# Substitutions in a nanobody against a MerR family regulator

The target was a MerR family transcriptional regulator from Actinomycetota.

Target sequence, possibly a single domain: MGRAADLLGVQPAFLRSLDAAGLLTPDRSAGGQRRYSRAELTLAIRVRELLDQNMPLIAAIRIVSLEHQLAVAHQRITHLEHNTDSPHNTPTNPDTATH

Starting nanobody, numbered sequentially along the chain: EVQLVESGGGLVQAGESLRLSCAASGSIHLILSMGWYRQPPGKQREGVAAINLFEFETYAESVKGRFAISKANAKNTVYLQMNSLRPEDTAVYYCKVTTFFSEYWGQGTQVTVSS

All structures here were computed rather than measured, so read every effect on binding as a prediction.

## Leu32→Ser

Bearing the Leu32→Ser substitution in CDR1, the nanobody was predicted to bind less strongly. Leucine had rested against the target's Ala21 and Leu23, whereas the mutant could not be placed reliably. A small polar serine probably left that nonpolar patch poorly covered. The starting design remained the current lead.

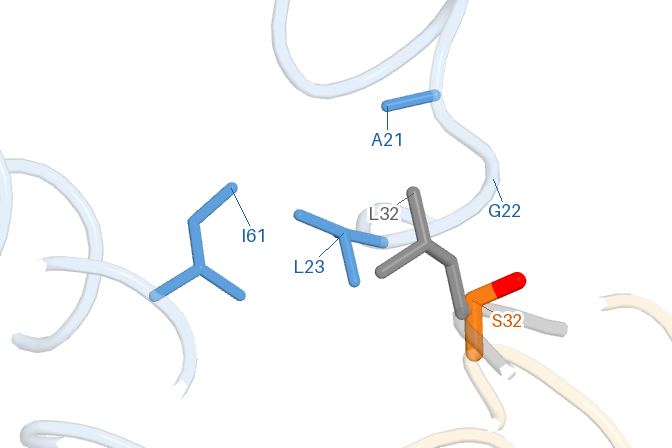
Leu32→Ser, with the old side chain in gray, the new one in orange, and target residues Ala21, Gly22, Leu23 and Ile61 in blue. Here and below, any dashes link polar atoms that lie close in one sampled model; the discussion ignores those that don't recur across predictions.

## Phe56→Lys

Once Phe56→Lys was made in CDR2, the modeled interaction was undermined. The ring had lain against Ala39, Glu40 and Leu43 on a target helix. Lysine could in principle pair with that glutamate, but no dependable binding arrangement emerged, suggesting that a broad nonpolar face mattered more than a complementary charge.

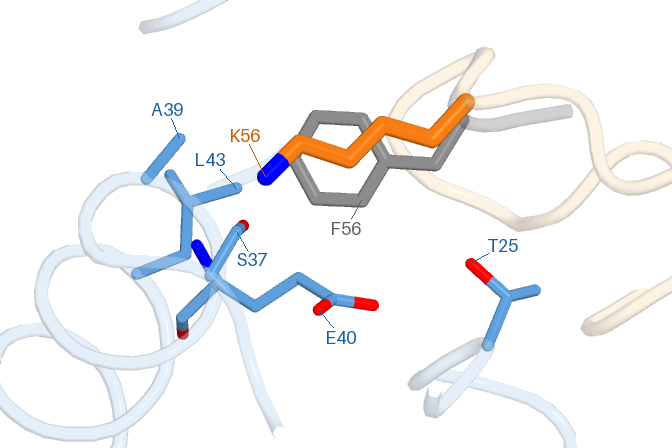
Phe56→Lys, overlaid on the earlier design's pose, near target residues Ala39, Glu40 and Leu43.

## Leu32→Tyr

Judged against the current lead, Leu32→Tyr conferred diminished predicted binding. Leucine's contacts with the target's Ala21 and Leu23 gave way to an uncertain placement. Tyrosine offers plenty of nonpolar surface, but its rigid ring and hydroxyl may have suited this patch less well than a compact, branched side chain.

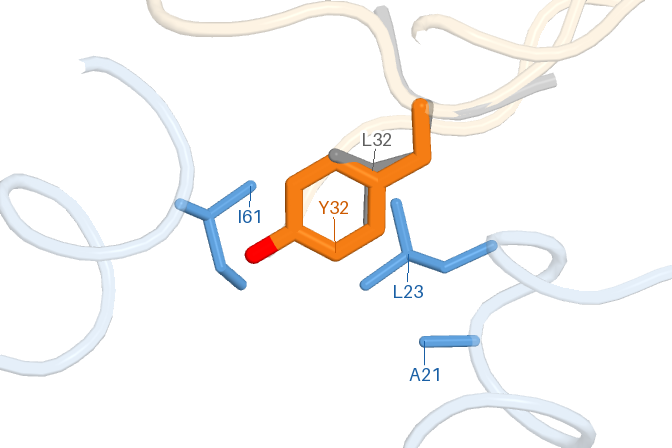
Leu32→Tyr beside target residues Ala21, Leu23 and Ile61.

## Thr58→Lys

Carrying Thr58→Lys in CDR2, the modeled complex appeared more stable than that of the current lead. Both threonine and lysine touched Thr25 in a target loop, so the contacts did not explain the gain. Lysine's long, flexible chain may simply have settled better along the loop. This mutant became the current lead.

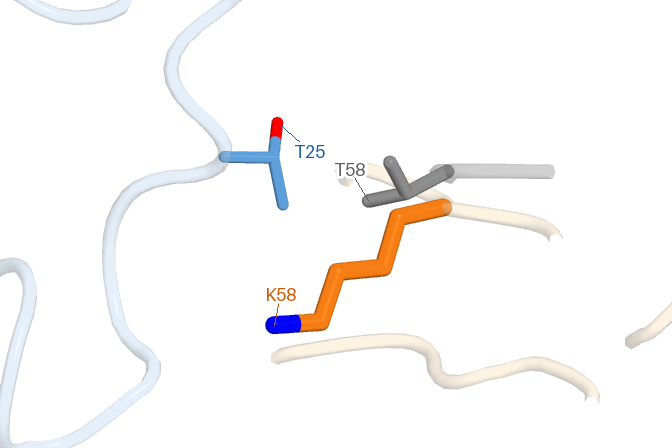
Thr58→Lys next to the target's Thr25.

## Phe56→Leu

With Phe56→Leu, the nanobody was expected to bind less tightly. Leucine still reached the target's Glu40 but lost Ala39 and Leu43. Being hydrophobic was apparently not enough, as the smaller side chain covered less of the helix than the ring had. Phe56 stayed.

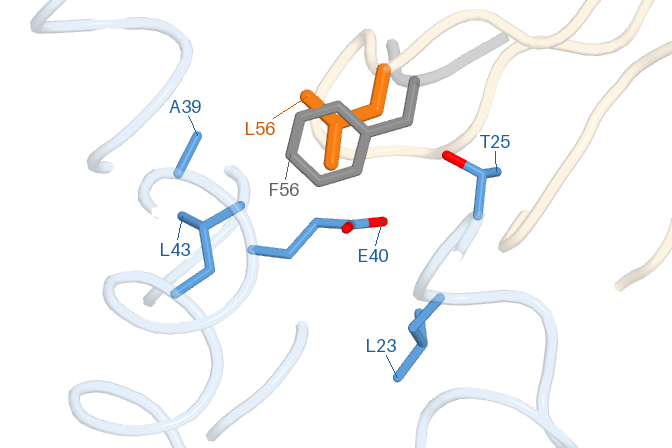
Phe56→Leu with target residues Leu23, Thr25, Ala39, Glu40 and Leu43.

## Phe56→Leu and Phe100→Leu

Bearing both Phe56→Leu and the CDR3 substitution Phe100→Leu, the nanobody was predicted to bind less strongly. Phe56 had covered the target's Ala39, Glu40 and Leu43, while Phe100 had met Leu57, Ile58 and Ile61 on another helix. The mutant's position on the target was unresolved. Because Phe56→Leu was already unfavorable alone, the cost of changing position 100 remained unclear.

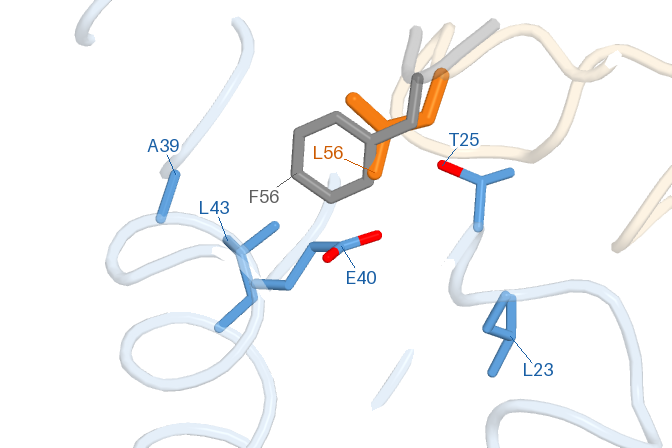
Phe56→Leu from the double mutant, near target residues Ala39, Glu40 and Leu43.

## Leu32→His

Once Leu32→His was made, the predicted interaction was weakened. Histidine kept the target's Leu23 and exchanged Ala21 for Ile61. Other binder residues shifted too: Leu30 traded the target's Ile61 for Arg62, and Phe54 lost touch with the target's Leu23. Like serine and tyrosine, histidine brought polarity to a nonpolar patch, a plausible reason why none of them displaced leucine.

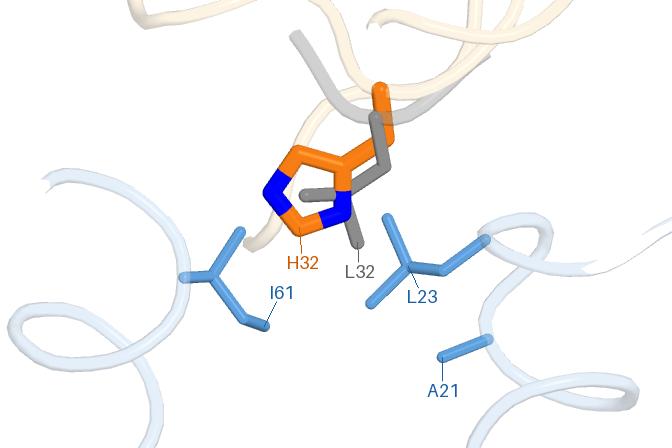
Leu32→His among target residues Ala21, Leu23 and Ile61.

## His29→Ser and Leu32→Ser

Judged against the current lead, the CDR1 pair His29→Ser and Leu32→Ser reduced predicted binding. The backbone of His29 had formed a hydrogen bond with the target's Arg62, and Leu32 had touched its Ala21 and Leu23. The mutant gave no trustworthy arrangement in which to follow those contacts. Leu32→Ser had been unfavorable in the starting design, so the result said little about position 29.

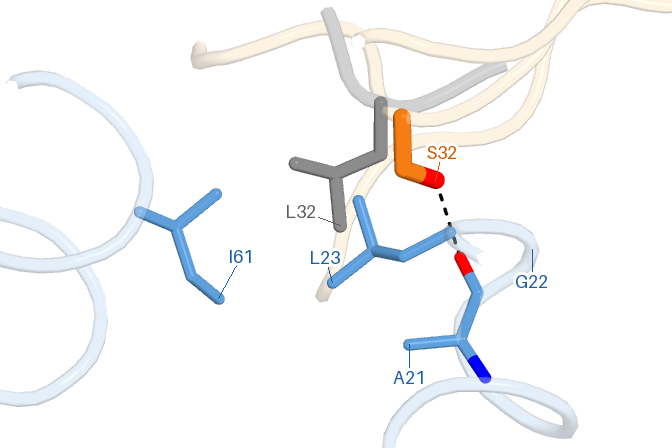
Leu32→Ser from the double mutant, with target residues Ala21, Gly22, Leu23 and Ile61.

## Phe56→Arg

Carrying Phe56→Arg, the modeled complex appeared far less stable than that of the current lead. The ring's fit against the target's Ala39, Glu40 and Leu43 was replaced by no well-defined binding mode. Arginine has a flat end, but it is charged and costly to remove from water. As with lysine, the nearby glutamate apparently did not compensate.

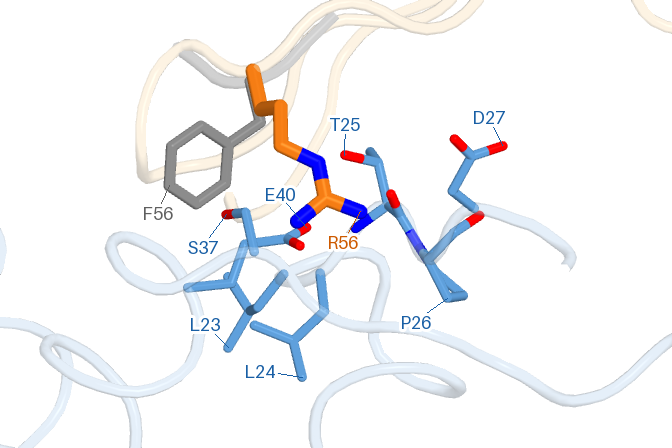
Phe56→Arg, overlaid on the earlier design's pose, with target residues Leu23 through Asp27, Ser37 and Glu40.

## Phe54→Thr and Lys58→Phe

With Phe54→Thr and Lys58→Phe in CDR2, the nanobody was expected to bind far less tightly. Phe54 had nestled among the target's Leu23, Leu43, Val64 and Ser65, bridging the loop and neighboring helices, while Lys58 had touched its Thr25. The mutant could not be positioned with confidence. Threonine may have left that largely nonpolar pocket underfilled, although neither substitution was tested alone.

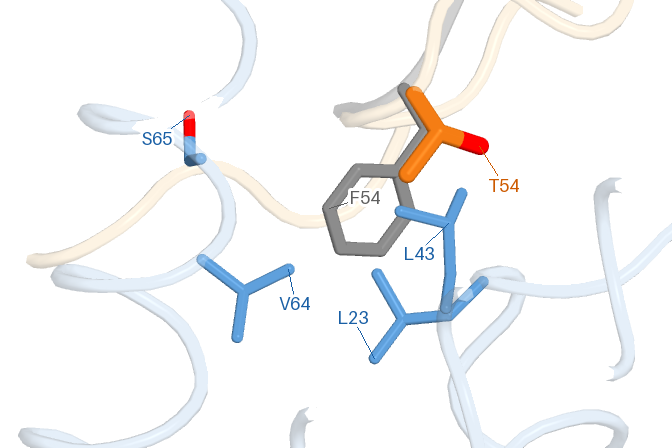
Phe54→Thr, overlaid on the earlier design's pose, among target residues Leu23, Leu43, Val64 and Ser65.

## Leu53→Ile

Bearing the Leu53→Ile substitution in CDR2, the nanobody was predicted to bind more strongly. Leucine had touched the target's Leu23 and Ser65; isoleucine kept Ser65 and met Ile61 instead of Leu23. The binder's Leu30 also gained contact with the target's Arg62.

These side chains are isomers, so the benefit probably came from shape, with a branch closer to the backbone fitting the helix better. The mutant became the current lead, carrying both Ile53 and Lys58.

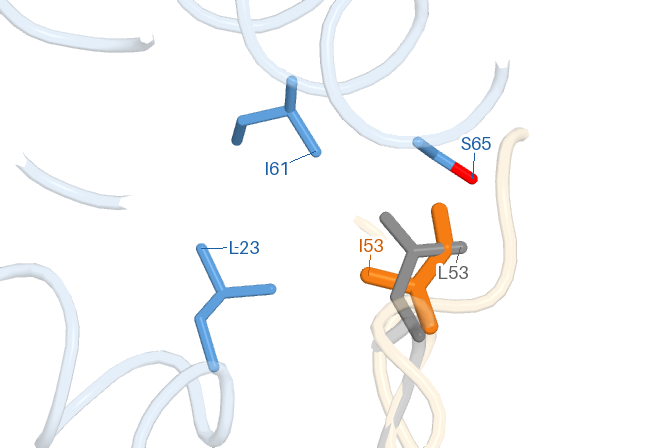
Leu53→Ile beside target residues Leu23, Ile61 and Ser65.

## Phe56→Leu and Phe100→Leu alongside Ile53

Once Phe56→Leu and Phe100→Leu were made in this new lead, the modeled interaction was severely undermined. Leu56 held only the target's Glu40, giving up Ala39 and Leu43. Leu100 held only the target's Ile58, giving up Leu57 and Ile61, and the binder's Phe101 lost its own contact with Ile58. Shrinking both rings seemed to thin the interface on both helices, and the pair was again dropped.

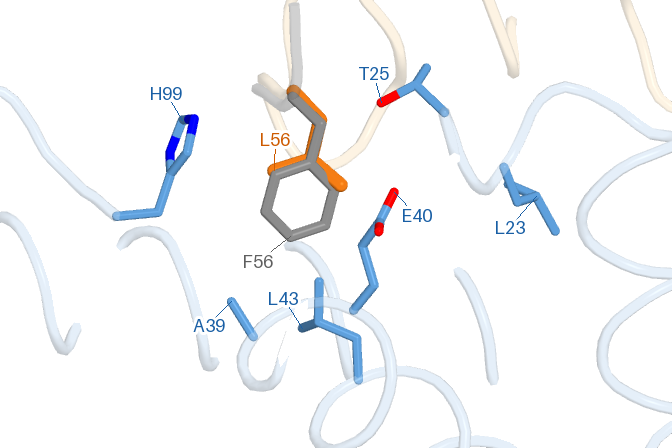
Phe56→Leu in the Ile53 background, with target residues including Ala39, Glu40 and Leu43.

## Ile53→Phe

Judged against the current lead, Ile53→Phe conferred greatly diminished predicted binding. Isoleucine had fitted against the target's Ile61 and Ser65, but the mutant had no convincing docked arrangement. Since both leucine and isoleucine had been accommodated here, the ring was probably too bulky for the space.

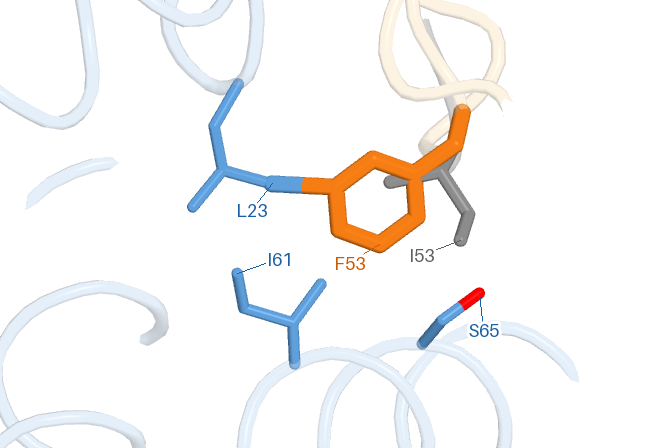
Ile53→Phe with target residues Leu23, Ile61 and Ser65.

## Phe54→Tyr and Phe100→Ile

Carrying Phe54→Tyr and Phe100→Ile, the computed complex appeared much less stable than that of the current lead. Its geometry was too uncertain to assign new contacts. Tyrosine may have pushed a hydroxyl into the pocket formed by the target's Leu23, Leu43, Val64 and Ser65, while isoleucine may have covered less of its Leu57, Ile58 and Ile61. Either change, or both, could have been responsible.

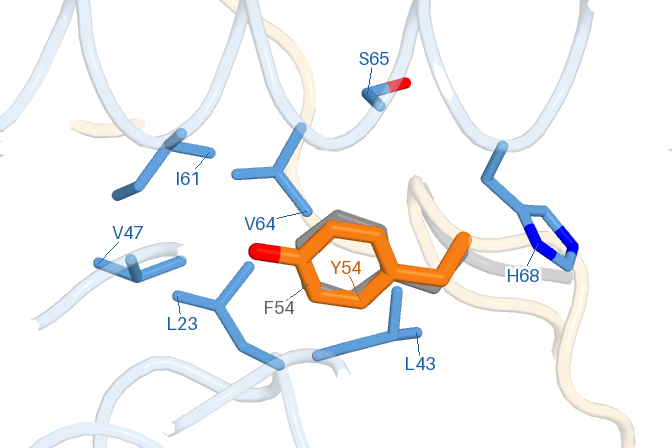
Phe54→Tyr amid target residues including Leu23, Leu43, Val47, Val64 and Ser65.

## Phe56→Met and Phe100→Leu

With Phe56→Met and Phe100→Leu, the nanobody was expected to bind much less tightly. Methionine preserved the contacts with the target's Ala39, Glu40 and Leu43, but Leu100 again reached only its Ile58. The binder's Asn52 also lost a hydrogen bond to the backbone of the target's Gly22. That cast suspicion on Leu100 without clearing methionine, since a flexible chain can touch the same residues as a ring and still fit less well.

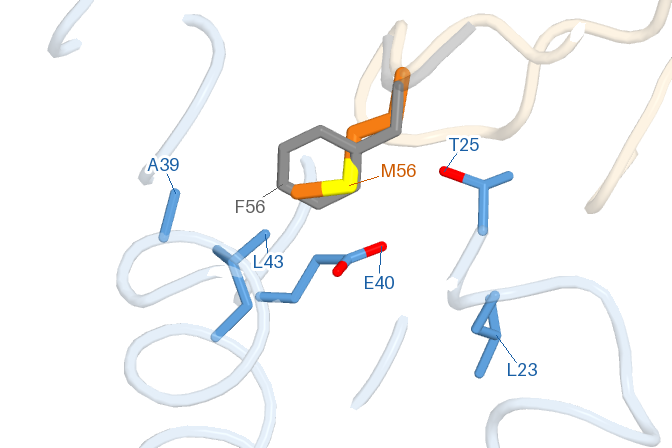
Phe56→Met near target residues Leu23, Thr25, Ala39, Glu40 and Leu43.

## Leu30→Phe and Phe100→Tyr

Bearing Leu30→Phe in CDR1 and Phe100→Tyr in CDR3, the nanobody was predicted to bind less strongly. Phe30 met the same target residues as leucine had: Ile58, Ile61 and Arg62. Tyr100 kept the target's Ile58 and Ile61 but lost Leu57, and the binder's Ile53 parted from Ile61. The added bulk may have disturbed the fit along this helix, though the two effects could not be separated.

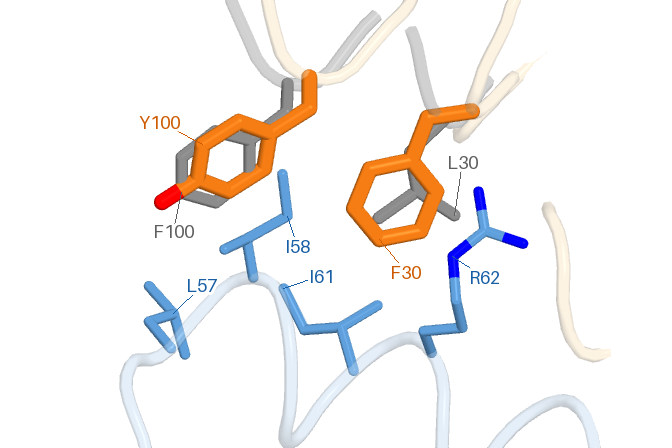
Leu30→Phe and Phe100→Tyr with target residues Leu57, Ile58, Ile61 and Arg62.

## Glu55→Gln

Once Glu55→Gln was made in CDR2, the predicted interaction was preserved at about the level of the current lead. Neither side chain touched the target consistently, which may explain why removing the charge mattered little. Glu55 was retained.

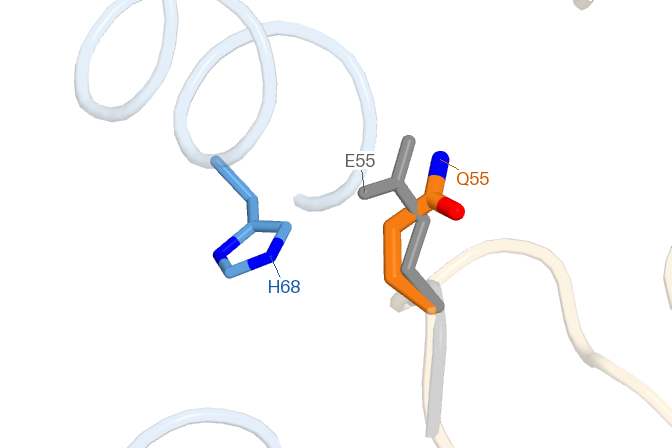
Glu55→Gln and the target's His68.

## Ser33→Gln and Asn52→Thr

Judged against the current lead, Ser33→Gln in CDR1 and Asn52→Thr in CDR2 together conferred improved predicted binding. Ser33 had made no persistent contact in that lead, whereas the longer glutamine lay against the target's Gly22 and hydrogen-bonded to its backbone. Asn52 had bonded to the backbone of the target's Gly22 and Leu23. Threonine kept the bond and close contact with Leu23 and also touched Leu24.

Elsewhere, the binder's Leu32, Phe54 and Phe56 gained contacts with the target's Ile61, Val47 and Leu24, respectively. Sharing the loop's hydrogen bonds between positions 33 and 52 may have let the hydrophobic side chains seat more closely. Neither substitution was tested alone, and both were kept.

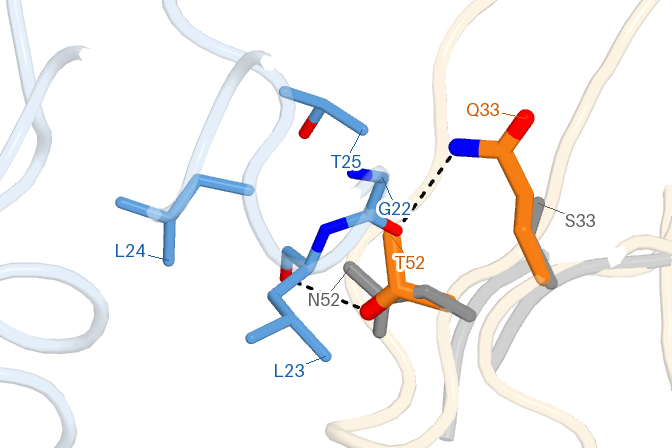
Ser33→Gln and Asn52→Thr along target residues Gly22, Leu23, Leu24 and Thr25.

## Ser33→Gln, Asn52→Thr, Leu53→Ile and Thr58→Lys together

The best design overall combined these four substitutions. It was predicted to bind far better than the starting nanobody, with moderate confidence in the modeled interface.

Final sequence: EVQLVESGGGLVQAGESLRLSCAASGSIHLILQMGWYRQPPGKQREGVAAITIFEFEKYAESVKGRFAISKANAKNTVYLQMNSLRPEDTAVYYCKVTTFFSEYWGQGTQVTVSS

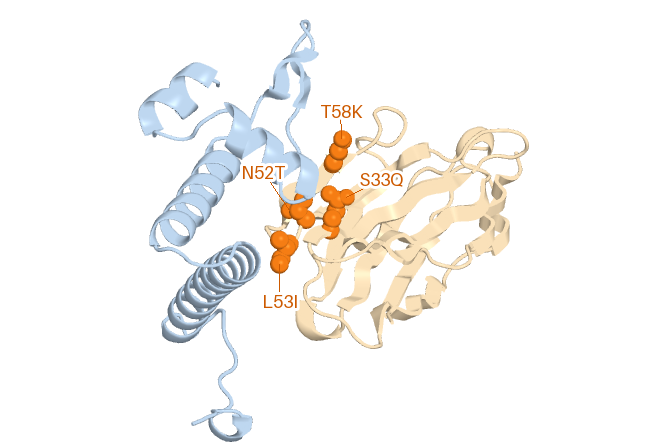
The whole final complex, with the target in pale blue, the binder in pale orange, and side chains that differ from the start as orange spheres.

## What this target wants from a binder

The predictions favored a closely fitted hydrophobic surface built around the binder's phenylalanines. Phe54 sat among the target's Leu23, Leu43, Val47, Val64 and Ser65. Phe56 spanned the target's loop and its Ala39, Glu40 and Leu43, and Phe100 covered its Leu57, Ile58 and Ile61. The case for Phe56 was the most direct, because positions 54 and 100 were only changed alongside other residues.

Around those rings, the models preferred branched aliphatic side chains: leucine at 32 and isoleucine at 53, with Leu30 retained nearby. Along the target's loop, they favored Gln33 and Thr52 as a pair, hydrogen-bonding to the backbone of Gly22 and Leu23, and Lys58 beside Thr25.

The predictions argued against polar side chains at binder position 32, a bulky ring at 53, and positive charge or a smaller leucine at 56. Every combination that replaced Phe54 or Phe100 also lowered predicted binding, even when the replacement looked conservative.